# Editing a nanobody against a RelE/ParE family toxin

The site on this type II toxin-antitoxin system RelE/ParE family toxin, from Bacteroidota, posed a problem of mixed chemistry. Its helices and strand carried isoleucines among polar and charged residues, and a binder had to cover greasy surface without stranding groups that need water or a hydrogen-bond partner.

Target sequence: MKNFGIRIDPMAIADIQKITIWYNQKQKMLGKSFQDTTIKQISKLAKAPNSYAIHYNEIRCMLVKKFPYMVHFYINEKLGFVEVLAVISTHRSPKIWEVKTERN

Starting nanobody (VHH) sequence: QLQLVESGGGLVQAGGSMRLSCAASGTIFIKVNGWHRQAPGKQRELVARIDGGSTKYDDSVKGRFTISRDNTKNTVYLQMNSLKVEDTAVYYCAAALVTASGSYVDFAYWGQGTQVTVSS

Modelled complex:
Amino acid sequence: MKNFGIRIDPMAIADIQKITIWYNQKQKMLGKSFQDTTIKQISKLAKAPNSYAIHYNEIRCMLVKKFPYMVHFYINEKLGFVEVLAVISTHRSPKIWEVKTERN
Amino acid sequence: QLQLVESGGGLVQAGGSMRLSCAASGTIFIKVNGWHRQAPGKQRELVARIDGGSTKYDDSVKGRFTISRDNTKNTVYLQMNSLKVEDTAVYYCAAALVTASGSYVDFAYWGQGTQVTVSS
């Protein structure tokens, strides 16, 4: 069984932190719940990340359980890692997704 | 934002000692937990890792290097004793994601690196 390495772009780390802070302002411990759920789901991308469909530009999306956010990632099969690019609200338009996750 | 800052590298004579440190800032769900190194023309390799209180060392450094962590400063240290010319490399600090329950999740995130040069 092949496991992928996990790489997380600094932008995605900042996204997680910003969303966590926002939820904690709404309700005690809610941001902690978001953060733990997101981190655990990202860790599971090491196994079978291809099970998530490509949405755009080879980028796949994983819904964060019980929260209206998706983890945007791509799979580098040649190097054997998953790169997490951003965590974006499901309410944002695909045009915003493409700009935020543009790879250079 | 998130920064991993390595320090403590430099030039040292074979048989000598050196202490590296690495601090992380910016987030509380990221904890520094290890060191990798890359010598010229070689692949990056794990040197030492600390998860919670559990440590792991590459065989080439066991008994000579010691990893430790200051949780209050989110800082990890690598004490390097009995240095050999073969230890010459750029040393990179590594971090893990940590859940509220304390589980460590590895991910590929690196500092700038600090050069360690061991002269004969």

Every complex described here was modelled, and every binding outcome was predicted from those models rather than measured. Numbering is sequential along each chain and follows no antibody scheme. Each variant was made from, and compared with, the best binder so far, called the working design.

1. Given the edit of valine 105 to glycine, the binder was predicted to bind worse. Neither the starting design nor this CDR3 variant settled into a reliable pose, so no contact could explain the loss.

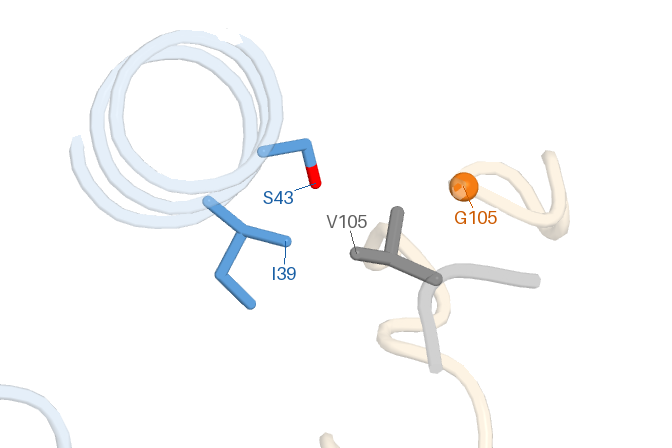
Valine 105 to glycine, with the old side chain in gray, the new residue in orange, and target Ile39 and Ser43 in blue. In every panel, a dashed line is a polar contact in that particular model; the text goes by what most predictions agree on, which may be fewer bonds.

2. Were the binder to take on leucine 97 to tyrosine, the models indicated, the result would be a loss of binding. Its placement was uncertain with either side chain at this CDR3 position, leaving the cause unclear.

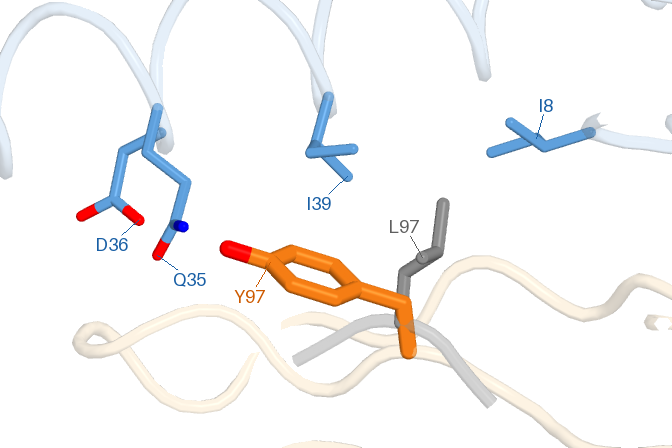
Leucine 97 to tyrosine, with target Ile8, Gln35, Asp36 and Ile39.

3. Following the edit of aspartate 106 to phenylalanine, the modelled binder bound more weakly. Trading a charge in CDR3 for an aromatic ring still left no well-defined complex.

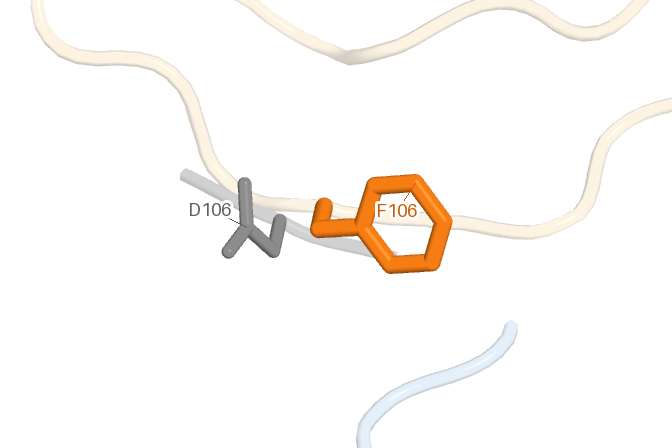
Aspartate 106 to phenylalanine, with no target residue near enough to draw.

4. Changing aspartate 106 to asparagine rendered the binder, by prediction, neither more nor less sticky. The neutral amide brushed target Ile6, whereas the aspartate design had no dependable pose, but the starting sequence remained the working design.

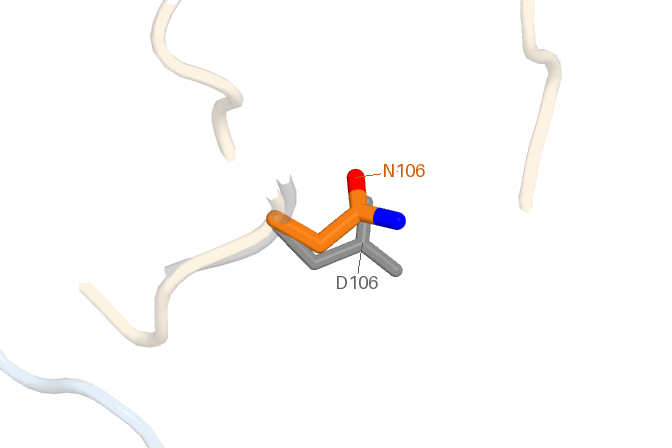
Aspartate 106 to asparagine, with no target residue within drawing range.

5. As for alanine 100 to lysine, the binder ended up with poorer computed binding. The docking was as ill-defined with a long, positive side chain in CDR3 as with a methyl group, and it offered no explanation.

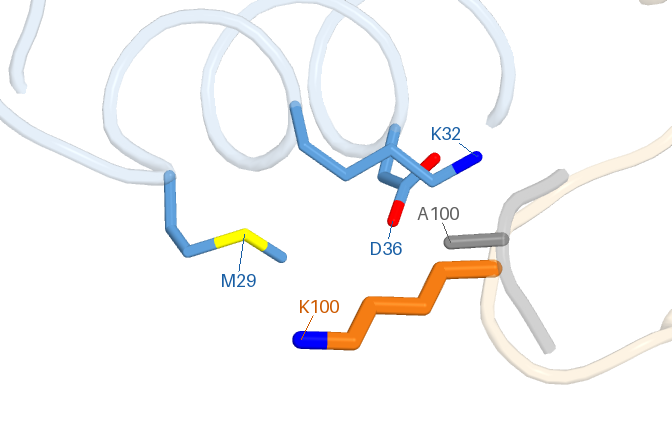
Alanine 100 to lysine, with target Met29, Lys32 and Asp36.

6. Given phenylalanine 107 to asparagine, the binder was expected to bind far better. A defined pose emerged, although the new CDR3 asparagine only grazed target Ile6. So light a contact could hardly account for the gain, and removing the ring may instead have let the loop settle against the target's strand. This became the working design.

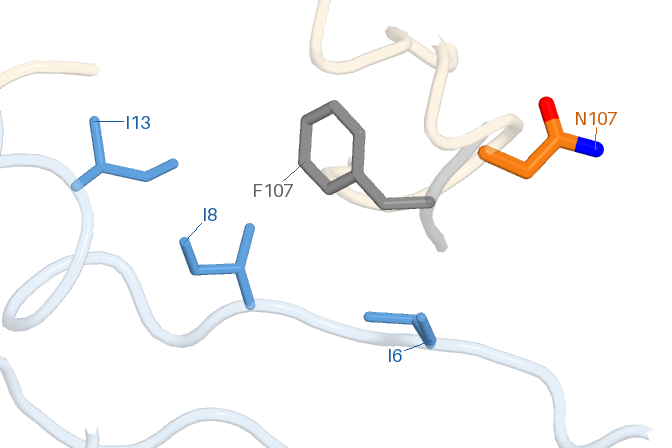
Phenylalanine 107 to asparagine, with target Ile6, Ile8 and Ile13.

7. When the binder took on valine 105 to glutamine, the predicted result was a large loss of binding. The valine had rested against target Ile6 and Ser43, and with glutamine the pose became uncertain again. A longer, polar side chain probably suited that partly greasy spot poorly.

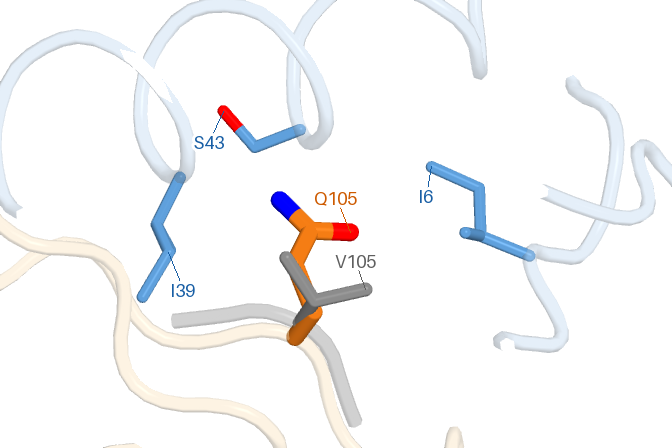
Valine 105 to glutamine, laid onto the earlier design's pose, with target Ile6, Ile39 and Ser43.

8. Following isoleucine 28 to threonine, the binder was computed to bind more strongly. This CDR1 isoleucine had made no consistent contact, while threonine lightly met target Gln35. A small hydroxyl-bearing side chain was plausibly a better neighbour for that amide. The edit joined Asn107 in the working design.

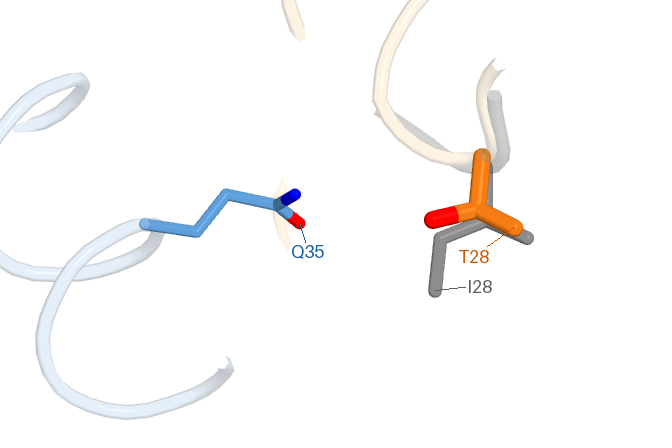
Isoleucine 28 to threonine, with target Gln35.

9. Editing valine 105 to isoleucine left the modelled binder about as sticky as before. Isoleucine kept the contacts with target Ile6 and Ser43 and also reached Ile39 and Ile42. Elsewhere, binder Leu2 met target Gln17 and binder Leu97 met target Ile13. There seemed to be room for an extra carbon, but the added packing brought no clear benefit, and valine stayed.

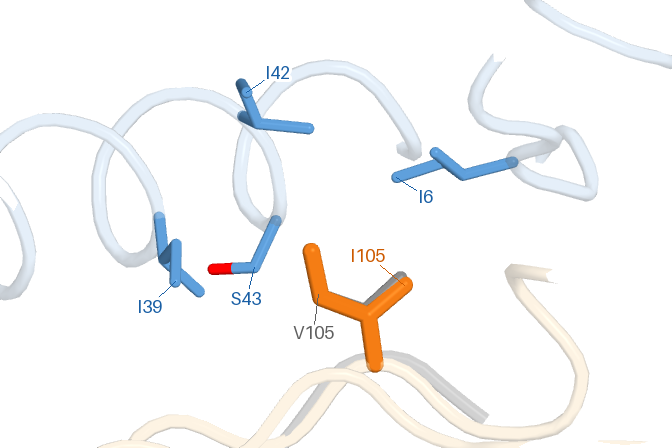
Valine 105 to isoleucine, with target Ile6, Ile39, Ile42 and Ser43.

10. As for aspartate 106 to asparagine, now made alongside Thr28 and Asn107, the binder ended up with better predicted binding. The aspartate had skimmed target Ile6 and the asparagine held no lasting contact, so the benefit was probably indirect. Binder Tyr109 gained packing against target Ile8, and binder Arg44 no longer lay near the like-charged target Arg7, though binder Ser103 left target Lys40. An edit that had been neutral in the starting sequence was thus carried into the working design.

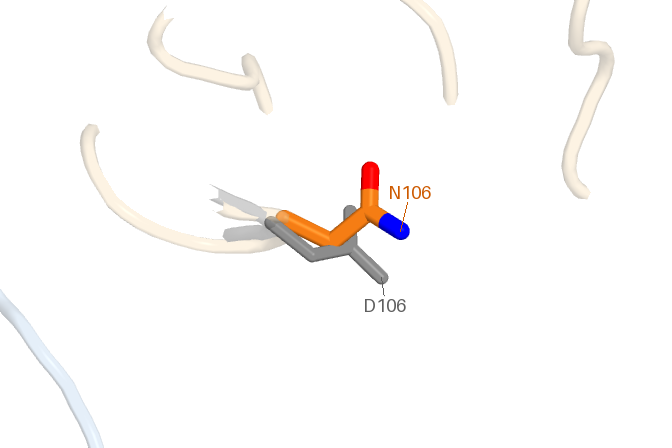
Aspartate 106 to asparagine, with no target residue close enough to show.

11. Given phenylalanine 29 to threonine, the binder was predicted to bind far worse. The CDR1 ring had nestled among target Ile13, Ile16, Gln17, Gln35 and Ile39, and without it no reliable pose remained. Threonine was presumably too small and polar to fill that space between the helices.

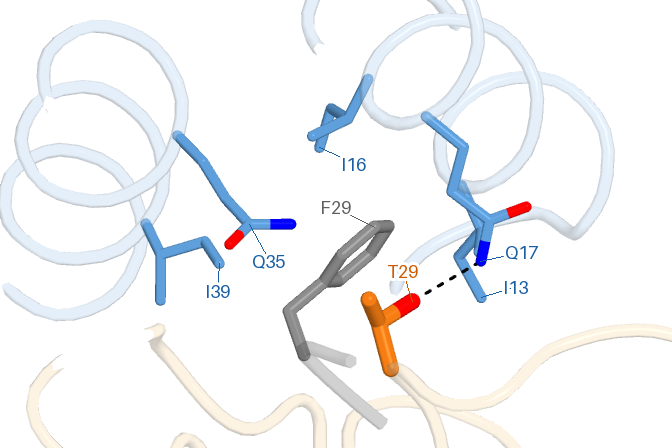
Phenylalanine 29 to threonine, with target Ile13, Ile16, Gln17, Gln35 and Ile39.

12. Were the binder to adopt valine 105 to tyrosine, the prediction ran, binding would fall sharply. Tyrosine lay against target Lys40 and Ser43 instead of Ile6 and Ser43, and the pose shifted, perhaps to accommodate the ring. Binder Ala100 reached target Lys32, and binder Ser101 formed a backbone hydrogen bond to target Asp36. In exchange, binder Thr28 lost the hydrogen bond it by then made to target Gln35, binder Ala108 lost its backbone pairing with target Ile8, and binder Tyr109 left target Pro10.

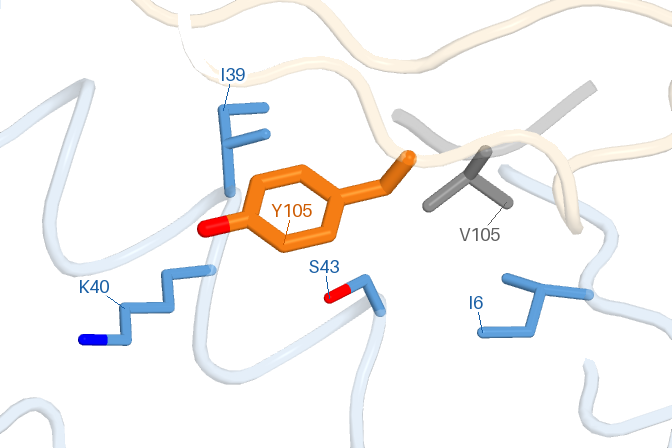
Valine 105 to tyrosine, with target Ile6, Ile39, Lys40 and Ser43.

13. Changing asparagine 107 to isoleucine rendered the binder much less sticky in the models. Asparagine had only brushed target Ile6 and Arg7, whereas isoleucine pressed against Ile8. However, the hydrogen bonds from binder Ala108 to target Ile8 and binder Thr28 to target Gln35 disappeared, along with binder Gln1's contact with target Pro10. The new hydrophobic contact apparently disturbed more valuable ones.

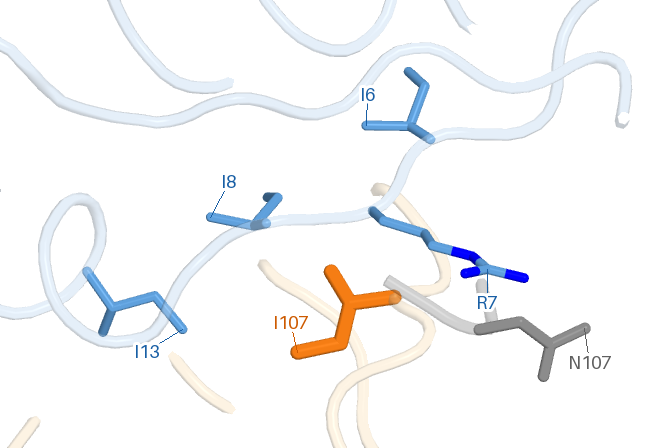
Asparagine 107 to isoleucine, with target Ile6, Arg7, Ile8 and Ile13.

14. As for valine 98 to tyrosine, the binder ended up with weaker computed binding. Either side chain made only glancing contact with target Ile39, but with tyrosine, binder Leu97 came off that residue and binder Tyr109 came off target Ile8. The bulkier ring may have distorted CDR3 while adding nothing itself.

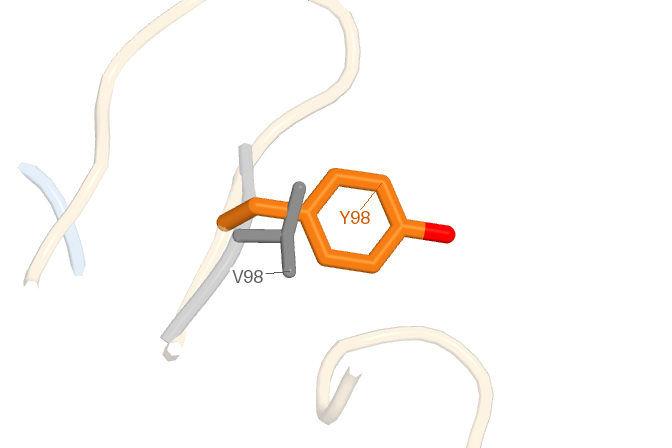
Valine 98 to tyrosine, with no target residue near enough to draw.

15. Given alanine 108 to phenylalanine, the binder was expected to bind much worse. This CDR3 alanine had hydrogen-bonded to target Ile8, backbone to backbone, while phenylalanine leaned on Ile6 and Ile8 in a shifted pose. Binder Tyr109 traded its packing on target Ile8 for a backbone bond with Ile6, suggesting that the loop had slipped along the strand. Binder Leu2 and Leu4 found target Ala14 and Pro10 respectively, but binder Gln1 lost Pro10 and binder Thr28 lost its bond to target Gln35.

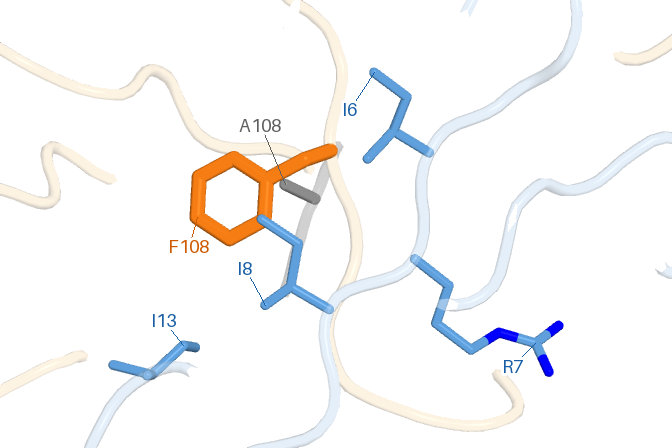
Alanine 108 to phenylalanine, with target Ile6, Arg7, Ile8 and Ile13.

16. When the binder took on valine 105 to threonine, the result was a steep drop in predicted binding. Packing against target Ile6 and Ser43 faded to a light touch, binder Gln1 left target Pro10, and binder Tyr109 left target Ile8. Threonine nearly matches valine in shape, so its hydroxyl was the likely culprit.

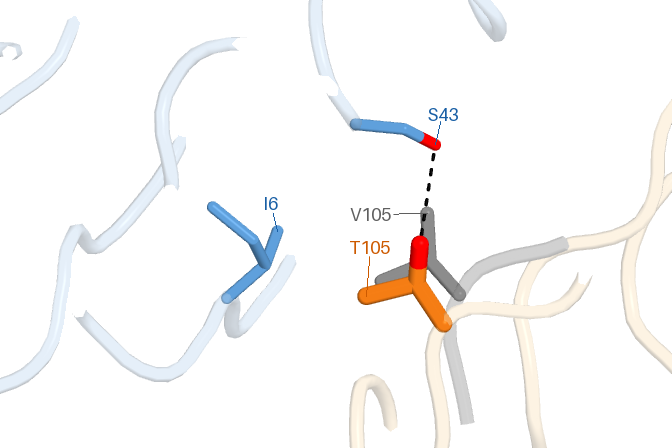
Valine 105 to threonine, with target Ile6 and Ser43.

17. Following asparagine 107 to leucine, the modelled binder bound more weakly. Leucine sat against target Ile6 and Ile8, where asparagine had merely grazed the strand, and binder Leu97 and Tyr109 gained target Ile42 and Arg7 respectively. Yet binder Ala108 switched its backbone partner from target Ile8 to Ile6, and binder Gln1 and Thr28 lost their holds on target Pro10 and Gln35. Retaining some backbone pairing may explain why leucine cost less than isoleucine.

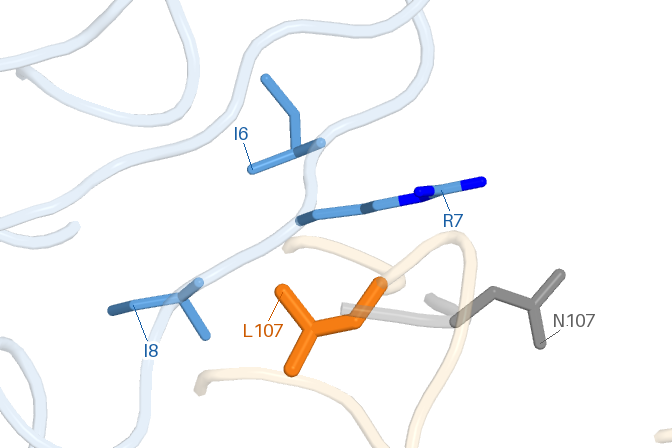
Asparagine 107 to leucine, with target Ile6, Arg7 and Ile8.

18. Editing valine 105 to alanine made the binder far less sticky, according to the prediction. Alanine lost target Ile6 and scarcely reached Ser43, and binder Gln1 came away from target Pro10. Being nonpolar was apparently not enough without valine's reach.

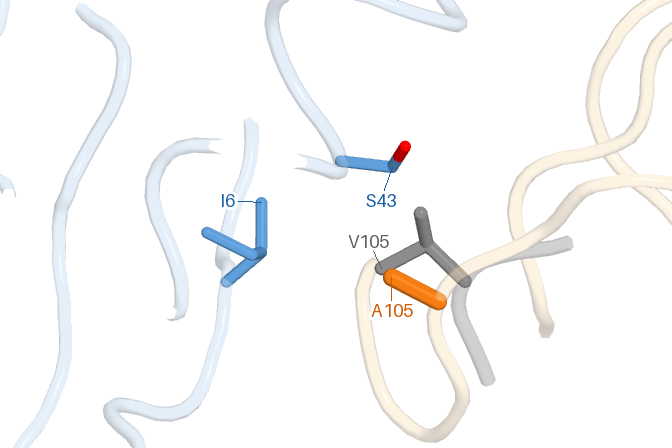
Valine 105 to alanine, with target Ile6 and Ser43.

19. As for phenylalanine 29 to tyrosine, the binder ended up with worse predicted binding. The ring kept target Ile16, Gln35 and Ile39 but lost Ile13 and Gln17, the latter now contacted by binder Thr27. The hydroxyl probably nudged the ring out of its best seat, a milder disruption than replacing it with threonine.

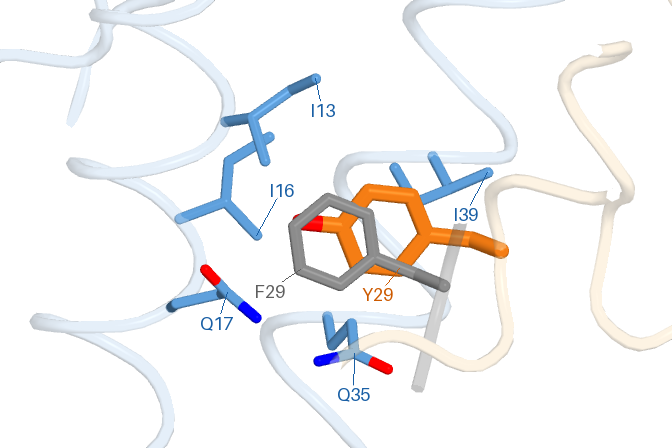
Phenylalanine 29 to tyrosine, with target Ile13, Ile16, Gln17, Gln35 and Ile39.

The best design overall combined isoleucine 28 to threonine, aspartate 106 to asparagine and phenylalanine 107 to asparagine. It was predicted to bind far better than the start, and its interface was modelled with confidence.

Final nanobody sequence: QLQLVESGGGLVQAGGSMRLSCAASGTTFIKVNGWHRQAPGKQRELVARIDGGSTKYDDSVKGRFTISRDNTKNTVYLQMNSLKVEDTAVYYCAAALVTASGSYVNNAYWGQGTQVTVSS

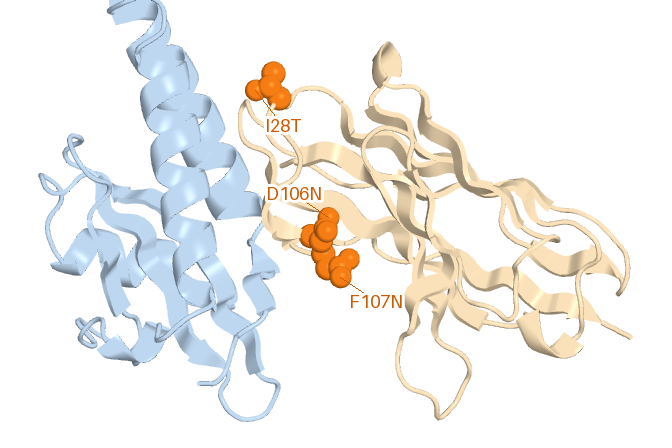
The whole final complex, with the target in pale blue, the binder in pale orange, and side chains that differ from the start as orange spheres.

The predictions favored a binder that covered the target's isoleucines with closely fitted side chains while pairing with its strand. In CDR1, that meant phenylalanine at 29, seated among target Ile13, Ile16 and Ile39, and a small polar threonine at 28, hydrogen-bonded to target Gln35. In CDR3, it meant valine or isoleucine at 105 against target Ile6 and Ser43, and a small residue at 108 with its backbone bonded to target Ile8. Binder Leu97 and Tyr109 added packing around Ile8, with binder Gln1, Leu2, Gly26, Ile30 and Thr99 completing the interface. Asparagine was preferred at 107 and, in the improved background, at 106, although neither made much contact.

The predictions argued against shrinking the ring at 29 or adding a hydroxyl to it, against tiny, polar or aromatic residues at 105, against aromatic bulk at 98, 106 or 108, and against large hydrophobic side chains at 107. Extra packing never paid in the models when it came at the cost of the hydrogen bonds to target Ile8 and Gln35.